Researcher: The site on the molybdopterin synthase catalytic subunit mixes exposed aromatic and other nonpolar side chains with charged ones. A binder has to cover the greasy parts while compensating any polar groups it takes away from water.

The target sequence is: MSTVQGKDHIKLTTDQLSVEELTTLVTSPTSGAISVFIGTTRNNFAGKTVLRLEYEAYEAMAETELRKICAQIRERWEVENIAVFHRLGCVPITESSVIIAISSPHRTAGLEAVRYAIDTLKATVPIWKKELYEEGNPTWKENKECSWSS

The starting minibinder, of 76 residues, is: SEEDDKSIYELSSEELKIDPLVALKFFLRIFSEEFEDEEEKEKVKIFKRLLKKALKEEKKNVPEEIYDELEEAINN

A model of the two together, with the target as the first chain:
Amino acid sequence: MSTVQGKDHIKLTTDQLSVEELTTLVTSPTSGAISVFIGTTRNNFAGKTVLRLEYEAYEAMAETELRKICAQIRERWEVENIAVFHRLGCVPITESSVIIAISSPHRTAGLEAVRYAIDTLKATVPIWKKELYEEGNPTWKENKECSWSS
Amino acid sequence: SEEDDKSIYELSSEELKIDPLVALKFFLRIFSEEFEDEEEKEKVKIFKRLLKKALKEEKKNVPEEIYDELEEAINN
């Protein structure tokens, strides 16, 4: 039974994400590679102009599911440290909504693990994204504010 | 893939136990939203299915009025 013992760093936050923070957290003298995914906000979707994204999560469940993803990664690949940070609330255009960083002795395992992490996160973690589009506002209707961001 | 299917089915009463009333209210809000992104719509369908299964397995711990609201939301 041989494994690289490492740490899992999981954070859900309304603060702006920093790729340097994650890469620092996963850096290790026994890892020769850091593999990174950064999810950013595009200014368009389905032919509409997107002004911003808003993310809502059930945080306790999301953290639990993210820890399961880290465990699944360690079952399949030789990796050392894993960091998965996801931003909640309103995320402006071009800013990052999610950053994943994984350190590993060799690059192939880390790259495959990062791919698995983001695909699985999007499919199984209770975090939802809504787009705020550039459209005319119908009057006083109660749907104008993101009730999730408070 | 099939590994992701196992992960989905293991959203159990343990994950809902932190605060089941808060969790149910969160999902009632999510299920009432209209999403434009097809990936988000698919995730809603997946979570409706998972929650319906979990409710059948843990029915005795869910207040009856919450159960009825959630069942209606899942079926809409």

Modeller: All the structures and binding effects here are computed predictions, and none is a measurement.

Researcher: What does R29K do in the binder's second helix?

Modeller: Arg29 rests against target Trp148. With lysine the modelled interface improves, and this candidate becomes the current lead. Lys29 forms a salt bridge with target Glu56, a charge pairing that probably explains the gain. Binder Val22 also meets target Tyr58, and binder Glu36 hydrogen-bonds to target Tyr133.

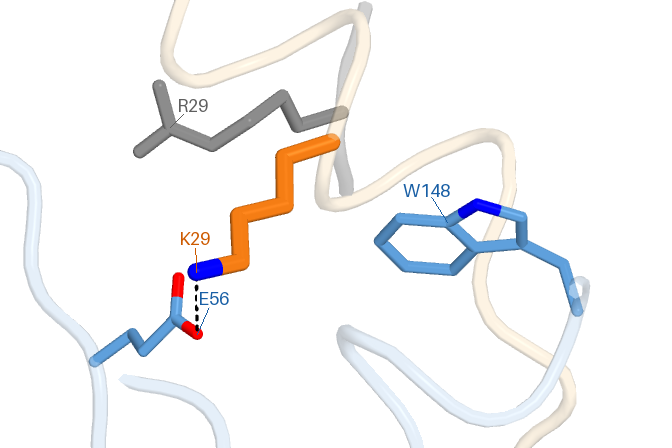
R29K is shown with the old side chain gray, the new one orange, and target Glu56 and Trp148 blue. Only one of the repeated predictions is pictured each time, with dashes for its possible hydrogen bonds; some don't hold up in repeat predictions, and the text doesn't count them.

Researcher: And S7Y with I8L, in the first helix?

Modeller: Neither Ser7 nor Ile8 has a lasting contact with the target. The pair is predicted to be harmless but no help, so the lead stays. The replacements find no steady partners either.

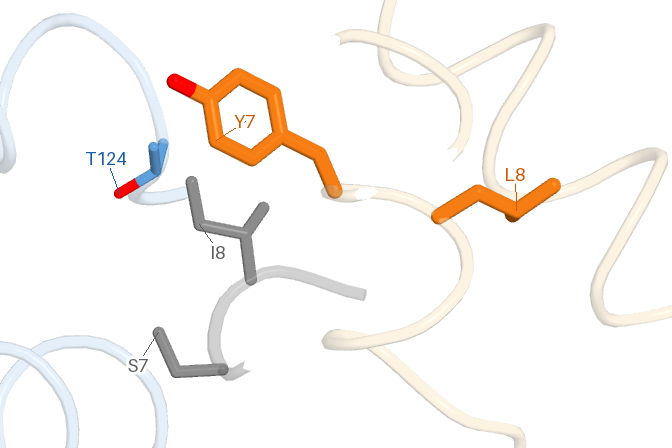
S7Y and I8L appear near target Thr124, with the old binder overlaid on the new pose.

Researcher: What about S7Q with K29V?

Modeller: Ser7 is free, while Lys29 pairs with target Glu56. This is a far poorer predicted binder, with no reliable placement on the target. Valine cannot make the salt bridge, a plausible cause, though the two mutations aren't separated.

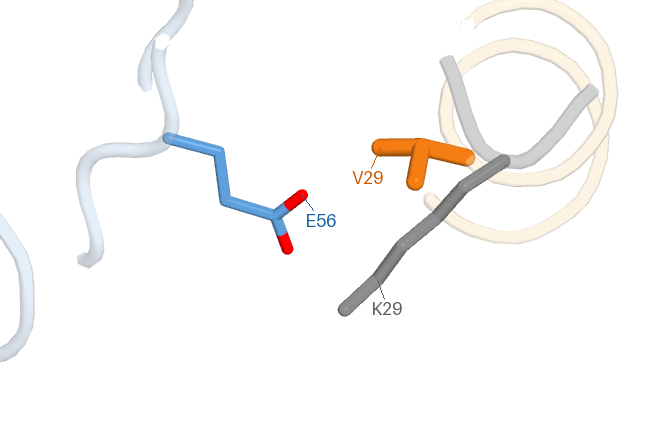
K29V is overlaid on the earlier pose beside target Glu56.

Researcher: How does F26Y with K29H fare?

Modeller: Phe26, in the second helix, nestles among target Glu56, Ala57, Tyr58 and Trp128, near Lys29's salt bridge. The modelled interface deteriorates sharply, leaving the binding position uncertain. Tyrosine's hydroxyl may be hard to accommodate, and histidine is short and mostly uncharged. Either could be responsible.

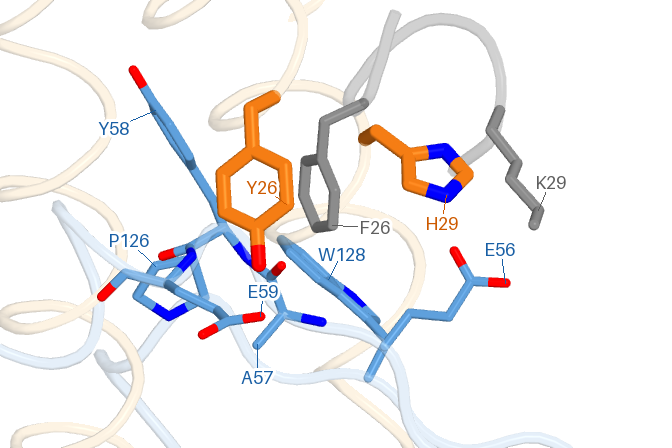
F26Y and K29H are set on the earlier pose by target Glu56, Ala57, Tyr58 and Trp128.

Researcher: Take E36D and D37A, in the loop after that helix.

Modeller: Glu36 forms a salt bridge with target Lys48 and hydrogen-bonds to target Tyr133. Asp37 touches target Phe45 and pairs with target Lys129, though it lies near the target's like-charged Glu131. The combination is computed to be strongly unfavorable, and no clear binding mode emerges. Shortening one acid and removing the other may undo both charge pairs.

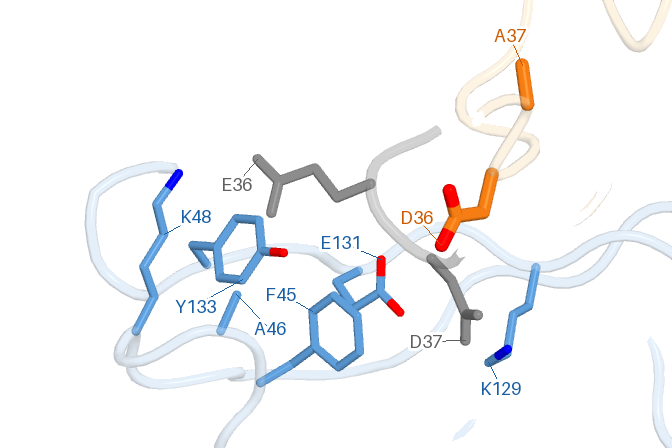
E36D and D37A are overlaid on the earlier pose near target Phe45, Lys48, Lys129 and Tyr133.

Researcher: What follows from K29R with I30W?

Modeller: Lys29 pairs with target Glu56, and its helix neighbor Ile30 leans on target Trp128. These mutations are predicted to be very harmful, with no dependable contacts to describe. The starting design docks with Arg29, so I suspect the bulky tryptophan, although it never appears alone.

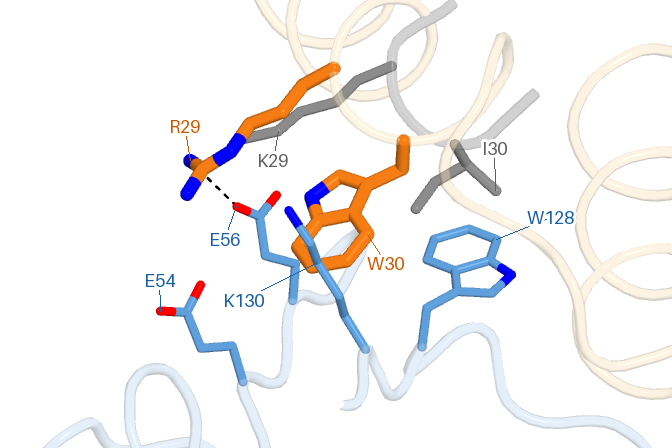
I30W and K29R appear with target Glu54, Glu56, Trp128 and Lys130.

Researcher: And K43T, in the third helix?

Modeller: Lys43 hydrogen-bonds to the target backbone at Lys122, Val125 and Ile127, and lies against target Trp128. Threonine gives a much poorer predicted binder, without a settled orientation. Lysine's long chain can deliver an ammonium group to backbone carbonyls, a job for which threonine is probably too short.

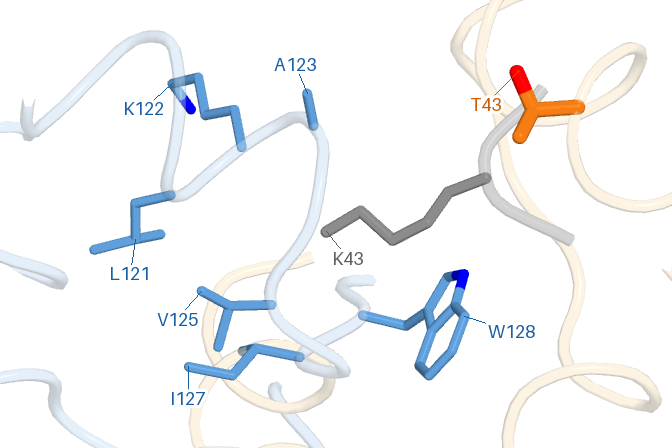
K43T is set on the earlier pose beside target Lys122, Val125, Ile127 and Trp128.

Researcher: What about K43L together with E36D?

Modeller: These replace the same backbone-binding lysine and the glutamate that reaches target Lys48 and Tyr133. The modelled interface deteriorates severely, and the docking is unresolved. Leucine's side chain cannot donate hydrogen bonds, which fits the threonine result, but the shorter acid may contribute too.

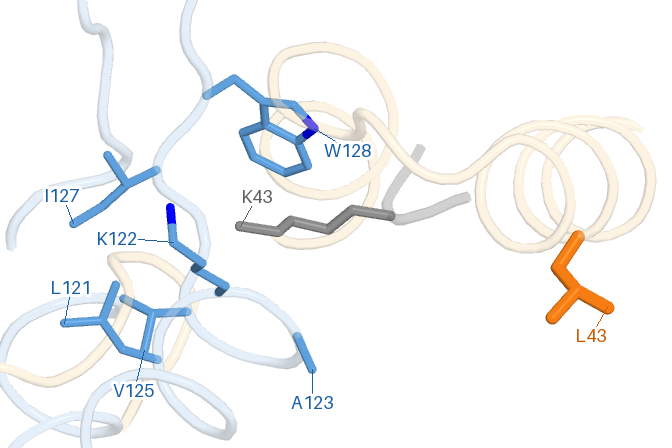
K43L is overlaid on the earlier pose near target Lys122, Val125, Ile127 and Trp128.

Researcher: Back in the first helix, how do L11A and L16M do?

Modeller: Neither leucine touches the target consistently in the current lead. The pair is computed to be highly unfavorable, yielding no trustworthy complex. The lead's contacts don't explain this, though an effect on the binder's own packing is possible.

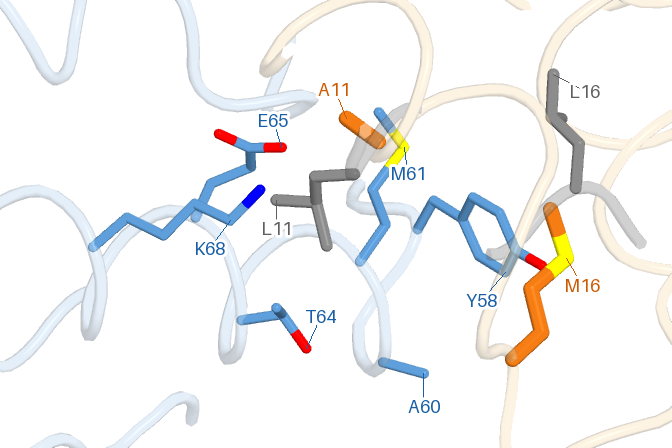
L11A and L16M are set on the earlier pose with target Tyr58, Met61 and Glu65.

Researcher: What happens with V22A and L28K, in the second helix?

Modeller: Val22 touches target Tyr58, while Leu28 has no regular partner on the target. The modelled interface improves greatly, and both mutations join R29K in the current lead. Ala22 still touches Tyr58, and Lys28 stays unengaged. In the first helix, Tyr9 now meets target Thr124, Leu11 meets target Met61, and the backbone of Glu10 hydrogen-bonds to target Lys68. That helix may be settling closer, but neither mutation can be credited alone.

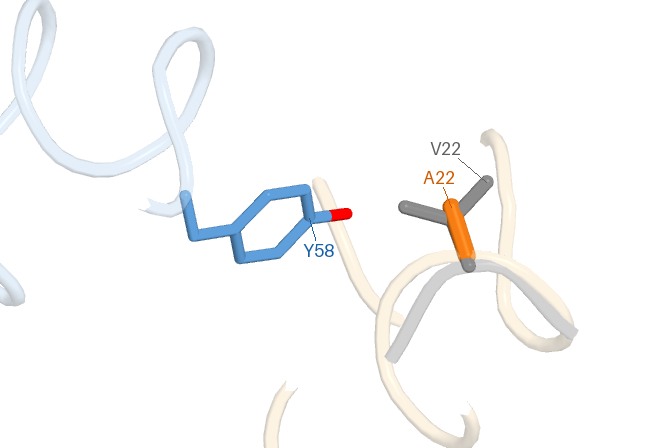
V22A appears beside target Tyr58.

Researcher: And L11S on that lead?

Modeller: Leu11 now lies against target Met61 and Glu65. Serine is predicted to be harmful, so the lead is unchanged. Ser11 holds no steady contact, and neighboring binder residues lose their links to target Thr124, Lys68 and Glu65. In this setting, leucine's nonpolar bulk seems to keep the first helix in place.

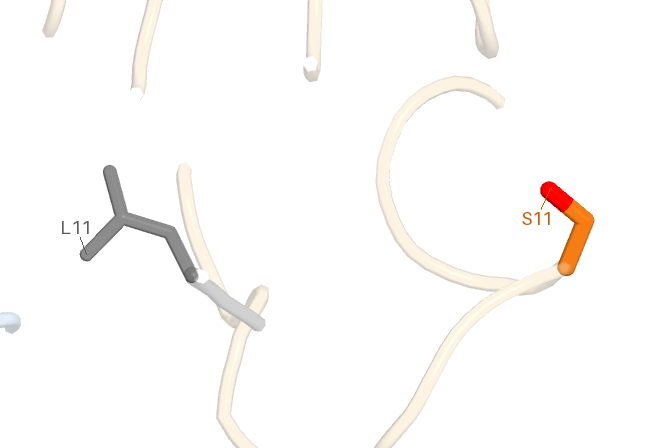
L11S is shown with the old binder overlaid on the new pose and no target residue near enough to draw.

Researcher: How about F26V with E36W?

Modeller: Phe26 fits among target Glu56, Ala57, Tyr58 and Trp128, and Glu36 engages target Lys48 and Tyr133. This candidate is a far poorer predicted binder and cannot be placed with confidence. Valine may leave the ring's space unfilled, while tryptophan gives up a salt bridge. Their separate costs are unknown.

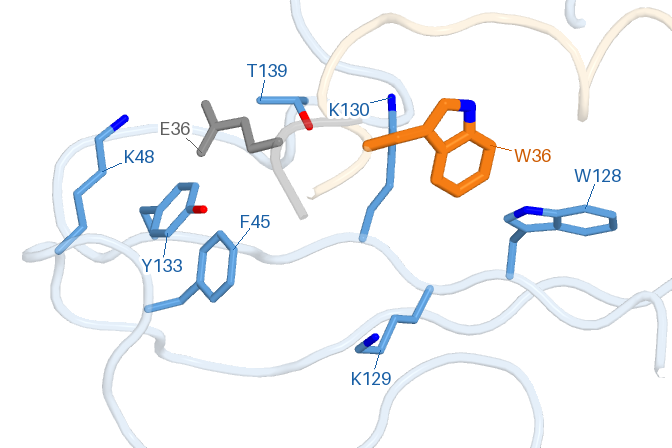
E36W is overlaid on the earlier pose near target Phe45, Lys48 and Tyr133.

Researcher: What does L11S do alongside E15F?

Modeller: Leu11 contacts target Met61 and Glu65. Glu15, a helical turn away, lies over target Tyr58, Ala60 and Met61. Together the mutations are computed to be strongly favorable, and both enter the current lead.

Phe15 covers the same patch plus target Thr64. Ser11 touches target Met61 and hydrogen-bonds to target Glu65 and Lys68. The helix gives up contacts through Tyr9, Glu10 and Ser12, but Glu3 now pairs with target Arg76, Asp4 meets target Thr124, and Ser7 hydrogen-bonds to target Glu65. Since L11S alone is unfavorable, Phe15 makes the difference when serine is present. Its ring probably suits this largely nonpolar patch better than an acid does, anchoring the helix where serine can find partners.

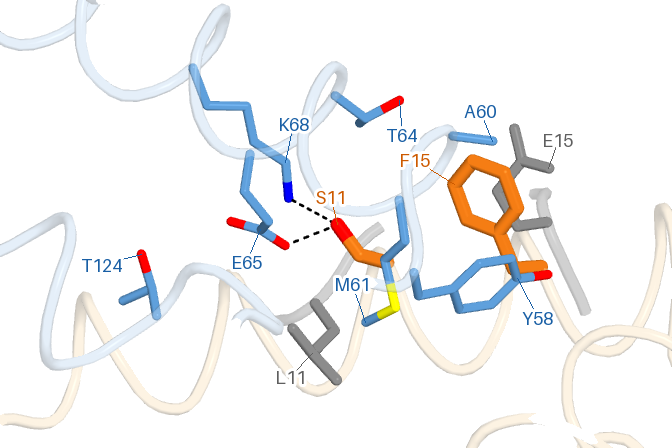
E15F and L11S appear with target Tyr58, Ala60, Met61, Thr64, Glu65 and Lys68.

Researcher: And S11Q?

Modeller: Ser11 sits against target Met61, bonded to target Glu65 and Lys68. With glutamine the modelled interface deteriorates greatly. Gln11 still hydrogen-bonds to Glu65 and reaches the backbone of target Thr124, but binder Ser7 loses target Lys68 and binder Phe15 loses target Ala60. The longer side chain probably shifts the helix at its neighbors' expense.

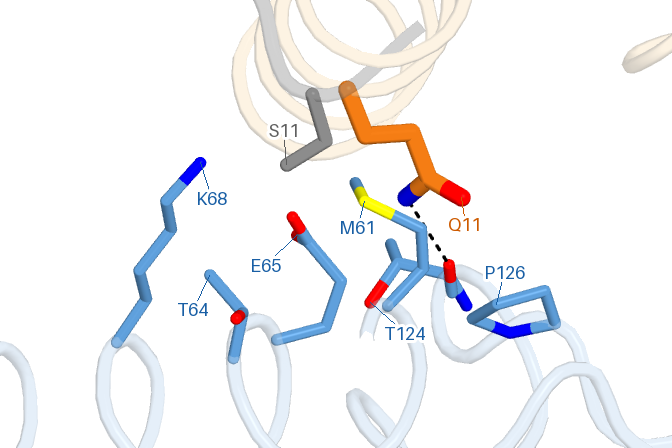
S11Q appears among target Met61, Glu65, Lys68 and Thr124.

Researcher: What comes of D37W, in the loop?

Modeller: Asp37 touches target Phe45 and pairs with target Lys129, close to target Glu131. Tryptophan is predicted to be very harmful, and no convincing docked arrangement remains. Any relief of repulsion from Glu131 is apparently outweighed by the lost salt bridge, the added bulk or an altered loop shape.

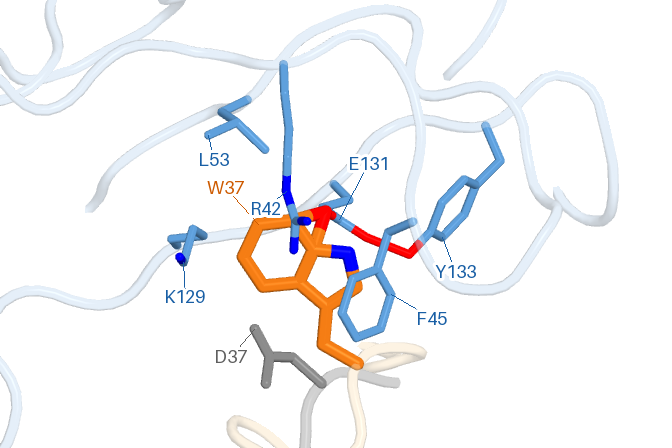
D37W appears with target Phe45, Lys129 and Glu131.

Researcher: How does V44Y fare in the third helix?

Modeller: Val44 rests on target Trp128. The mutation is computed to be highly unfavorable and is not kept. Tyr44 still touches Trp128, but binder Glu33 and Phe35 lose target Trp148, and binder Glu36 no longer lies against target Tyr133. The larger ring likely displaces the adjoining loop.

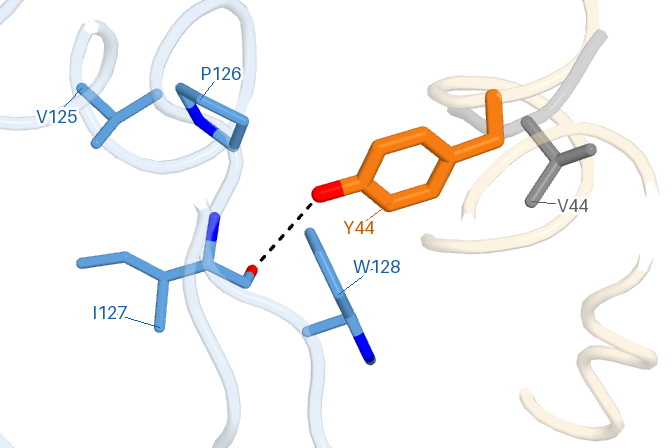
V44Y appears beside target Val125, Pro126, Ile127 and Trp128.

Researcher: Which candidate stands highest overall?

Modeller: The one carrying L11S, E15F, V22A, L28K and R29K. It is a far better predicted binder than the start, with a confidently modelled interface.

Its sequence is: SEEDDKSIYESSSEFLKIDPLAALKFFKKIFSEEFEDEEEKEKVKIFKRLLKKALKEEKKNVPEEIYDELEEAINN

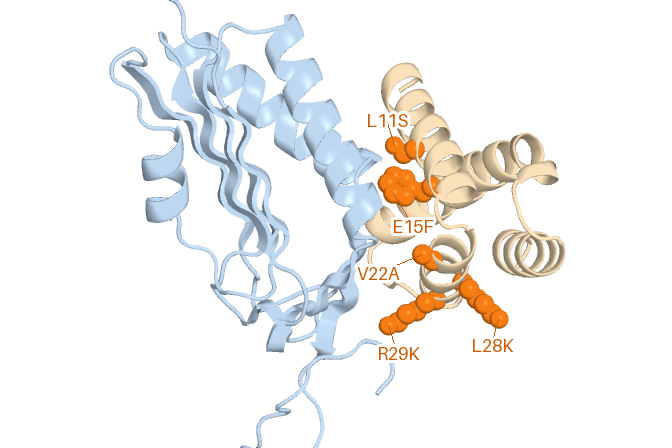
The final complex shows the target in pale blue and the binder in pale orange, with side chains that differ from the start as orange spheres.

Researcher: So what does this target want from a binder?

Modeller: The predictions favor a fitted nonpolar core, with binder Phe26, Phe27, Ile30, Phe35, Val44 and Phe47 around target Trp128, and binder Phe15 over target Tyr58 and Met61. With that ring at position 15, small, polar Ser11 suits target Glu65 and Lys68. Binder Ala22 and Lys28 are favored as a pair.

They also favor polar groups with suitable reach: binder Lys43 for the target backbone, Lys29 for target Glu56, and the loop acids Glu36 and Asp37 for target Lys48 and Lys129.

They argue against shortening Lys43, placing large aromatics at binder positions 37 or 44, lengthening Ser11 to glutamine, and using Ser11 without Phe15. Replacing Phe26, enlarging Ile30, altering Glu36 or removing the charge at 29 also looks risky, though that evidence comes only from paired mutations.